Reading a nanobody's interface with a DUF721 protein

The target is a DUF721 domain-containing protein from Gammaproteobacteria.

Target sequence: MAVEFNRVKEGEFLRLLKTRAINKVIANQSTERNKFHVIAIIANTQTAFTVRHGRVDELRTWRLDQLAALLNKHGVTRFDVQMRGYSDSKK

Starting nanobody, numbered sequentially along the chain: ELQLVESGGGLVQAGGSLTVSCAASGFTLSNYDMGWSRQAPGKERELVAGILTAGIANHADTVKGRFTISRDNAKNTLYLQMNSLKPEDTAMYYCARARYIESIFNNKFDYWGQGTQVTVSG

Co-folded model of the target and the binder:
Amino acid sequence: MAVEFNRVKEGEFLRLLKTRAINKVIANQSTERNKFHVIAIIANTQTAFTVRHGRVDELRTWRLDQLAALLNKHGVTRFDVQMRGYSDSKK
Amino acid sequence: ELQLVESGGGLVQAGGSLTVSCAASGFTLSNYDMGWSRQAPGKERELVAGILTAGIANHADTVKGRFTISRDNAKNTLYLQMNSLKPEDTAMYYCARARYIESIFNNKFDYWGQGTQVTVSG
């Protein structure tokens, strides 16, 4: 059974981090090696959230250090990082 | 060699169900974001559903509640279970692979299969 996926603005995402039981937080590598999308999985609703820009419906990205700081500020002390394995990373 | 081979399409009556499959070879399917898109005659290809490596799914609003994307990692195969089919679901259904999560929202995948035809009559 797949967890359903929702795009929300940053303010709503941060509210969810504070108000919901979070199962897992994942930083997913974007098209740029140093930039990541964030995903939070809610423990008991089989739903997941990611952040879109407030003005356009594109997924928000952060440098990993900036994302870690944001997450830690909002009570997240553990998260997974998913690297994407660019074509030149194998050799 | 990377290959995505769809199968399981066919003719089905409105209200019926059908499962289409996509066998992946040349890569481990669970390491990539995957999706299903469809193209009806005279229309642009549209996203139907996507699934992230973590198992998180996205379904287009037009199919939500009727279609379910899933995968079997042991068989390296992606599935789309289609229930309560309508004539509007008639299309060529394509399996697709992506490296980045944007694909399961914007329908811009980096590799596509050949497609399998689904035709809903009635």
């Amino acid at each position: 059974m797949a967890v359903e996926f929702n795009r929300v603005k940053e303010g709503e995402f941060l509210r969810l981090l504070k108000t919901r039981a979070i199962n897992k937080v994942i930083a997913n590598q974007s098209t740029e090696r140093n930039k990541f999308h964030v995903i939070a999985i809610i423990a008991n609703t089989q739903t997941a959230f990611t952040v879109r820009h407030g003005r356009v419906d594109e997924l928000r990205t952060w440098r990993l250090d900036q994302l870690a700081a944001l997450l830690n500020k909002h009570g997240v002390t553990r998260f997974d990082v998913q690297m994407r394995g660019y074509s030149d990373s194998k050799k | 060699e990377l290959q995505l081979v769809e199968s399981g399409g066919g003719l089905v009556q409105a209200g019926g169900s059908l499962t289409v499959s996509c066998a992946a070879s040349g890569f481990t399917l669970s390491n990539y974001d995957m999706g299903w898109s469809r193209q009806a005659p005279g229309k642009e290809r549209e996203l139907v559903a996507g699934i992230l490596t973590a198992g998180i799914a996205n379904h287009a609003d037009t199919v939500k509640g009727r279609f379910t994307i899933s995968r079997d990692n042991a068989k390296n195969t992606l599935y789309l279970q289609m229930n309560s089919l309508k004539p509007e679901d008639t299309a060529m259904y394509y399996c697709a692979r992506a490296r980045y999560i944007e694909s399961i929202f914007n329908n811009k995948f980096d590799y596509w299969g050949q497609g399998t035809q689904v035709t809903v009559s009635g």

Every structure and binding outcome here is a computer prediction, with nothing measured at the bench.

What does A54I do in the binder's CDR2 loop? It is expected to leave affinity about the same, so the starting design remains the incumbent, the best so far. Ala54 only grazes the target's Ile26, and isoleucine adds an equally faint touch on Ile39. Elsewhere, binder Arg99 stops resting against target Arg84.

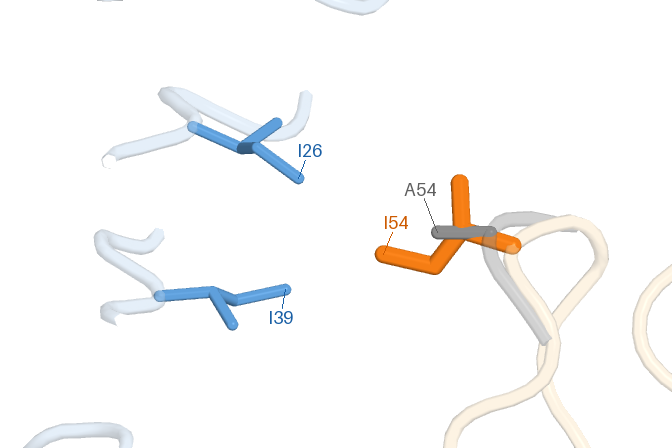
A54I beside target Ile26 and Ile39, with the old side chain in gray, the new one in orange and target residues in blue. Only one of the repeated predictions is pictured each time, with dashes for its possible hydrogen bonds; the description keeps to bonds found in a majority of the models.

How does D33I/E102D fare, with replacements in CDR1 and CDR3? The pair is expected to reduce affinity and is dropped. Binder Asp33 has no consistent partner at this stage, while Glu102 lies against the target's His37 and hydrogen bonds to it. A shorter aspartate might not reach, but the variant cannot be placed reliably on the target, and either replacement could be responsible.

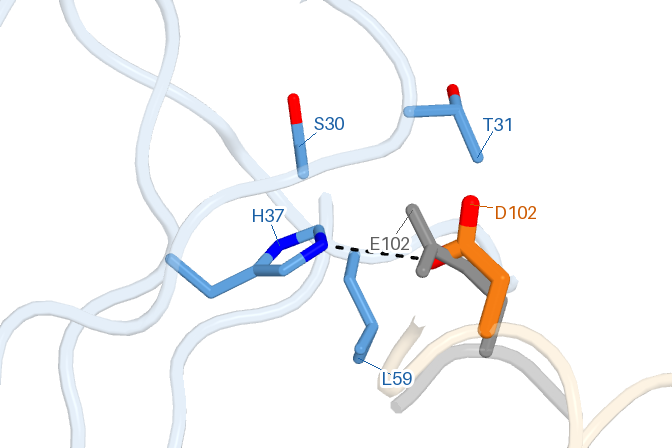
E102D with target Ser30, Thr31, His37 and Leu59.

What about the CDR3 neighbours in Y100V/I101M? This step is expected to enhance affinity, and it becomes the incumbent. Binder Val100 keeps the tyrosine's contact with target Thr31 but gives up Ser30 and Arg84. Met101 retains the isoleucine's target partners, Asn28, His37 and Leu59, and also reaches Phe5, Ile39 and Thr50. A flexible, unbranched chain plausibly suits this partly hydrophobic patch, although the paired change leaves the credit undivided.

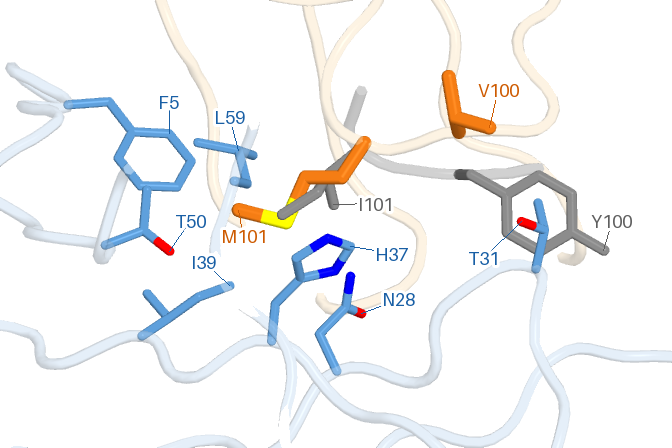
Y100V/I101M among target Phe5, Asn28, Thr31, His37, Ile39, Thr50 and Leu59.

What happens with T53V/N58G in CDR2? A large reduction in affinity is expected, and the incumbent stays. Binder Thr53 rests on target Gln82 and Asn58 on target Phe5, but the variant has no trustworthy bound arrangement to compare. Glycine removes a side chain and may loosen the backbone, though this step cannot separate the two replacements.

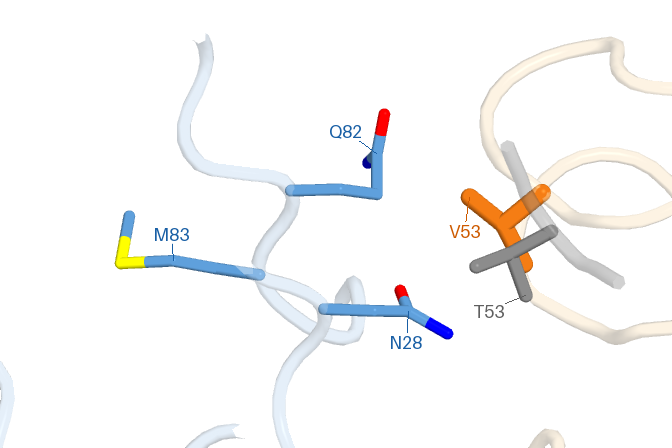
T53V near target Asn28, Gln82 and Met83.

Where does V100Y/M101F lead, with two aromatic rings in CDR3? It is expected to reduce affinity sharply and is set aside. Binder Tyr100 regains target Ser30 and Arg84, and Phe101 meets the same residues as methionine, so their contacts do not explain the loss. Perhaps a rigid ring fits the space less comfortably than a chain that can bend.

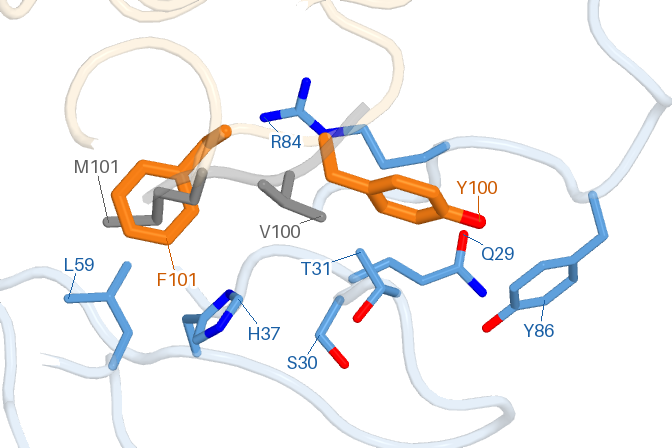
V100Y/M101F with target residues including Ser30, Thr31, His37, Leu59 and Arg84.

And M101I on its own? Restoring isoleucine is expected to reduce affinity greatly, so Met101 stays. Methionine spans the target surface from Phe5 to His37 and Leu59, whereas the variant finds no dependable placement. Because binder Val100 is unchanged, this step shows that the incumbent's advantage depends on methionine.

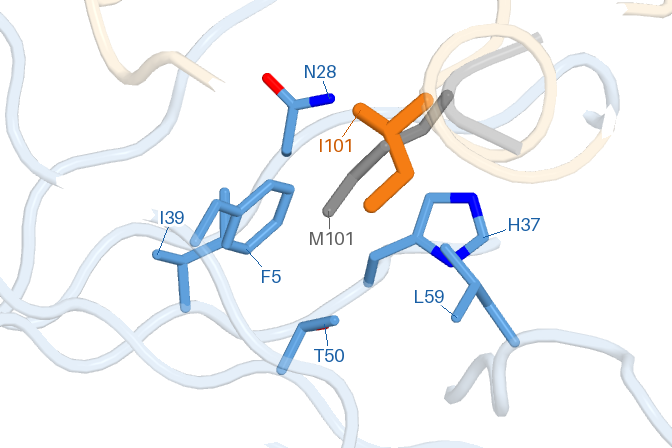
M101I amid target Phe5, Asn28, His37, Ile39, Thr50 and Leu59.

What comes of L52I in CDR2? It is expected to enhance affinity greatly and is carried forward. Both isomers sit against the target's Phe5, but the binder residues around them shift. Ala57 regains a backbone hydrogen bond with target Phe5, His59 adds a backbone hydrogen bond to target Glu4, and Ile56 trades target Ile39 for Ala48, while Thr53 eases off target Gln82. Branching closer to the backbone may seat CDR2 better along the target's N-terminal strand.

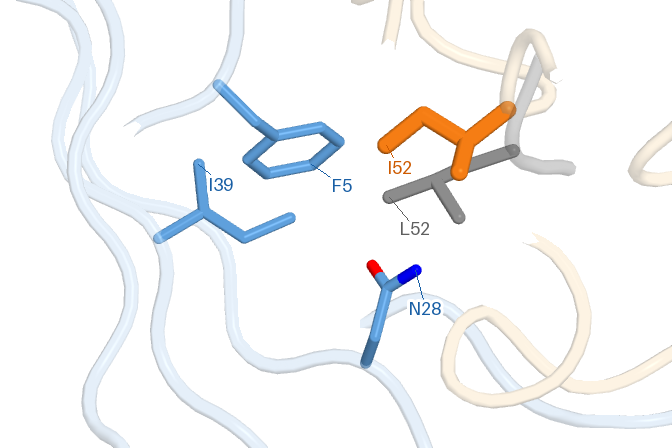
L52I next to target Phe5, Asn28 and Ile39.

How does H59Y/M101I compare? It is expected to reduce affinity substantially, and neither replacement is kept. Binder Tyr59 exchanges histidine's hydrogen bonds to target Glu4 for contact with Ala2, and Ile101 loses target Phe5 and Thr50. Binder Glu102 recovers its hydrogen bond to target His37, apparently too little to compensate.

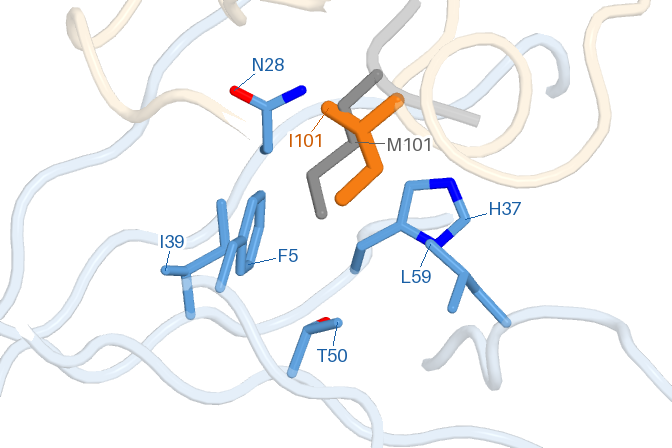
M101I with target residues including Phe5, His37, Thr50 and Leu59.

What does A54W bring to CDR2? Enhanced affinity is expected, making this the new incumbent. Where alanine merely brushes target Ile26, tryptophan lies across Lys24, Ile26, Asp80 and Gln82 and hydrogen bonds to Asn28. Its broad ring and polar NH seem to suit a mixed surface that the smaller isoleucine hardly reaches.

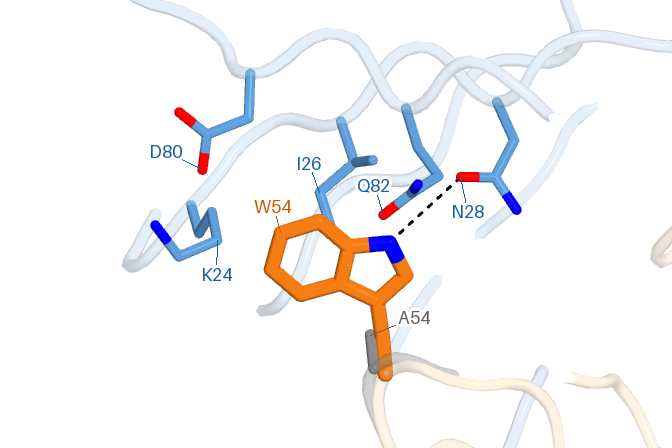
A54W against target Lys24, Ile26, Asn28, Asp80 and Gln82.

What follows from R99N in CDR3? Predicted affinity is essentially unchanged, and the incumbent keeps arginine. Binder Arg99 hydrogen bonds with target Arg84 and Gly85 and leans on Tyr86. Asparagine preserves only the bond to the Gly85 backbone, which suggests that the other contacts add little.

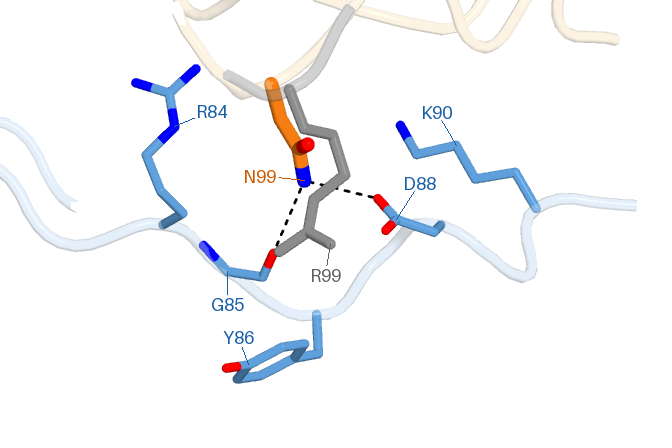
R99N beside target Arg84, Gly85, Tyr86, Asp88 and Lys90.

How is M101L received? This replacement is expected to reduce affinity markedly and is not adopted. Leucine still meets target Phe5, His37 and Leu59 but misses Asn28, Ile39 and Thr50, and binder Trp54 loses its hydrogen bond to Asn28. Leucine and methionine are similar in bulk, so reach and shape probably make the difference.

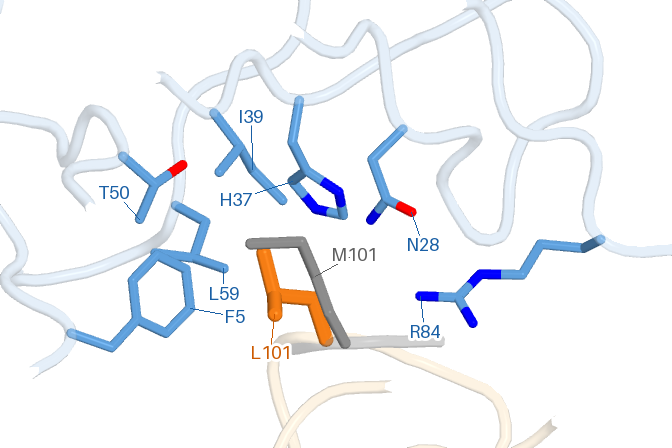
M101L with target residues including Phe5, Asn28, His37, Ile39 and Thr50.

What is the effect of Y32I/D33P in CDR1? A steep reduction in affinity is expected, so the incumbent stands. In the incumbent, binder Tyr32 touches and hydrogen bonds to target Asp88, while Asp33 now forms a salt bridge with target Arg84. Neither nonpolar replacement holds a lasting contact, and binder Trp54 loses its links to target Asn28 and Asp80. New bonds to target Val3 and Glu4 do not appear to make up for this.

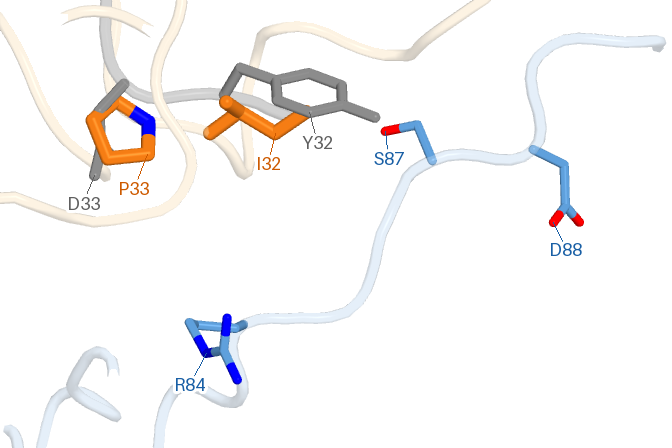
Y32I/D33P near target Arg84, Ser87 and Asp88.

What about Y111H, at the base of CDR3? Affinity is expected to hold about level, and tyrosine is retained. Binder Tyr111 only skims target Lys90, and histidine has no regular partner, so there seems to be little at stake here.

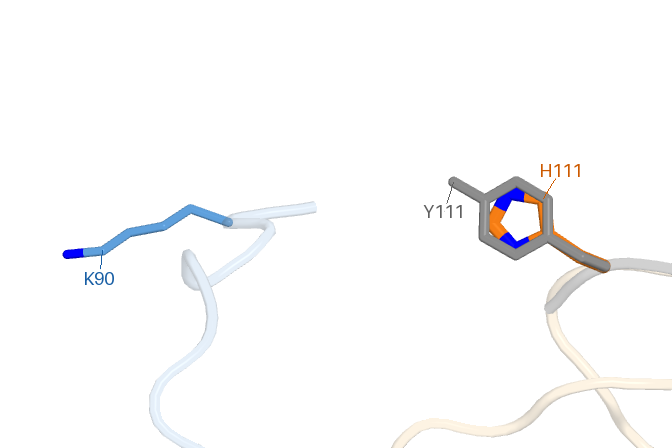
Y111H alongside target Lys90.

How does E102M/D110L turn out, swapping two CDR3 acids for hydrophobic residues? It is expected to reduce affinity heavily and is discarded. Binder Glu102 sits against target Leu59, while Asp110 has no persistent target contact. The variant's placement is too uncertain to show which replacement matters, or why.

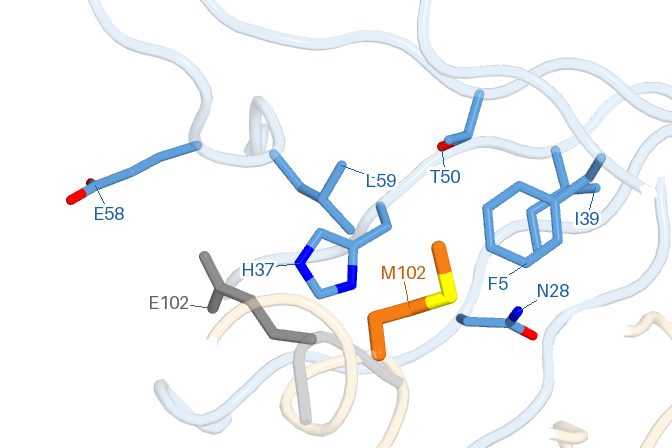
E102M with target residues including His37, Glu58 and Leu59.

What does V100D change? No appreciable shift in affinity is expected, and valine stays. Both side chains contact target Ser30 and Thr31, and aspartate adds a hydrogen bond to the Thr31 backbone. Binder Glu102 picks up target Glu58, while Trp54 loses its bond to target Asn28, so gains and losses may cancel.

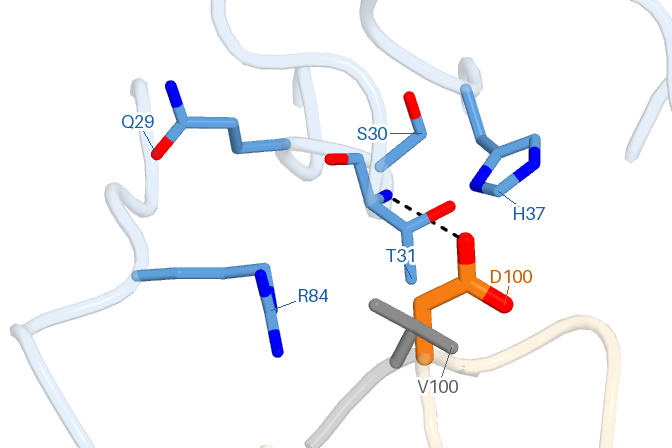
V100D beside target Gln29, Ser30, Thr31, His37 and Arg84.

Where does D33Q leave the design? It is expected to reduce affinity by a wide margin, so Asp33 is kept. Neutral glutamine cannot reproduce the binder's salt bridge to target Arg84. That is a likely cause, but it remains an inference because the variant yields no reliable complex.

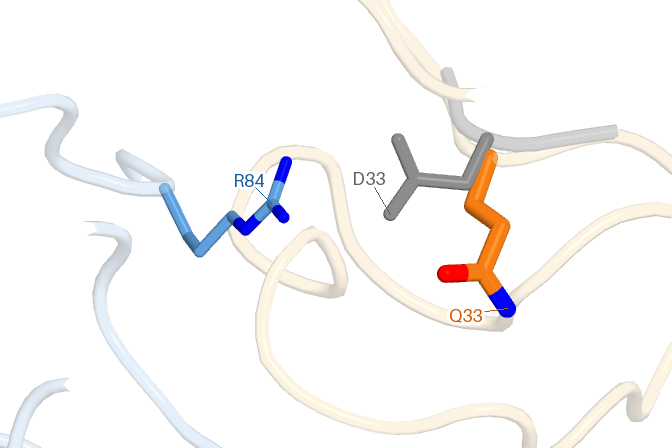
D33Q near target Arg84, with the variant laid onto the earlier design's pose.

What results from W54E/M101I? The pair is expected to reduce affinity and is passed over. Binder Glu54 keeps the contact with target Ile26 and the hydrogen bond to Asn28 but loses Lys24, Asp80 and Gln82. Ile101 reaches only target His37 and Leu59. Both positions cover less of the target, and both may contribute.

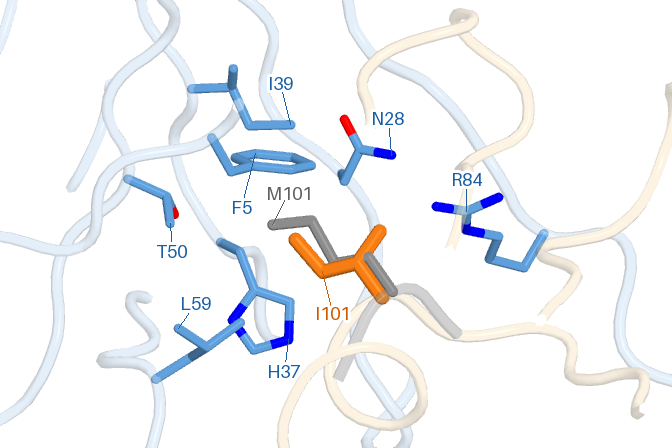
M101I with target residues including Asn28, His37, Ile39 and Leu59.

And T53V by itself? It is expected to leave affinity much as it is, and the incumbent is unchanged. Binder Thr53 lightly brushes target Gln82 and Arg84, and valine just grazes Gln82. This tolerance points toward N58G as the trouble in the earlier pair, although the surrounding design has changed since that step.

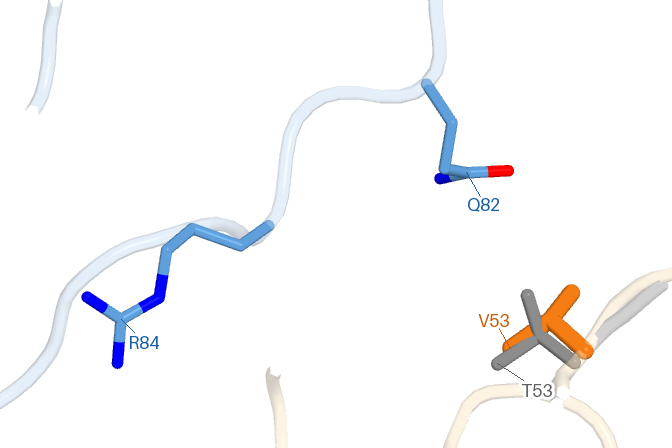
T53V next to target Gln82 and Arg84.

The best design overall carries L52I/A54W/Y100V/I101M. Its interface is modelled with confidence, and together these replacements are expected to enhance affinity greatly over the start.

Final sequence: ELQLVESGGGLVQAGGSLTVSCAASGFTLSNYDMGWSRQAPGKERELVAGIITWGIANHADTVKGRFTISRDNAKNTLYLQMNSLKPEDTAMYYCARARVMESIFNNKFDYWGQGTQVTVSG

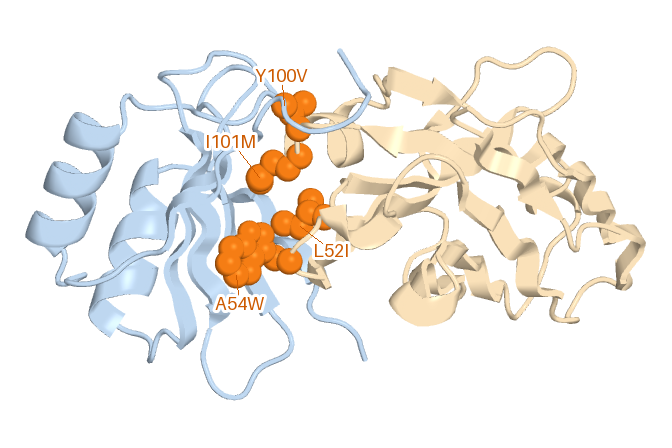
The whole final complex, with the target in pale blue, the binder in pale orange and side chains that differ from the start as orange spheres.

The predictions favor a binder that surrounds the target's Phe5 with hydrophobic side chains, here Ile52, Ile56, Met101, Ile104 and Phe105. Shape matters within that cluster. Position 52 does far better with isoleucine than with leucine, and position 101 prefers the slender reach of methionine. Isoleucine and leucine at 101 each cost a great deal of predicted affinity, and phenylalanine fares poorly in the one pair that includes it.

Around this core, the predictions favor a broad aromatic residue at binder position 54, where tryptophan covers target Lys24, Ile26, Asp80 and Gln82. They also favor keeping the binder's polar anchors: an acidic Asp33 facing target Arg84, Tyr32 bonded to target Asp88, and Ala57 and His59 hydrogen bonded along the target from Val3 to Phe5. Of these, only Asp33 is tested alone.

Binder positions 53, 99, 100 and 111 each accept the single replacement tried there with little predicted effect. The changes to avoid are branching at 101 and losing the charge at 33, and the paired steps suggest caution about replacing Asn58 or Glu102.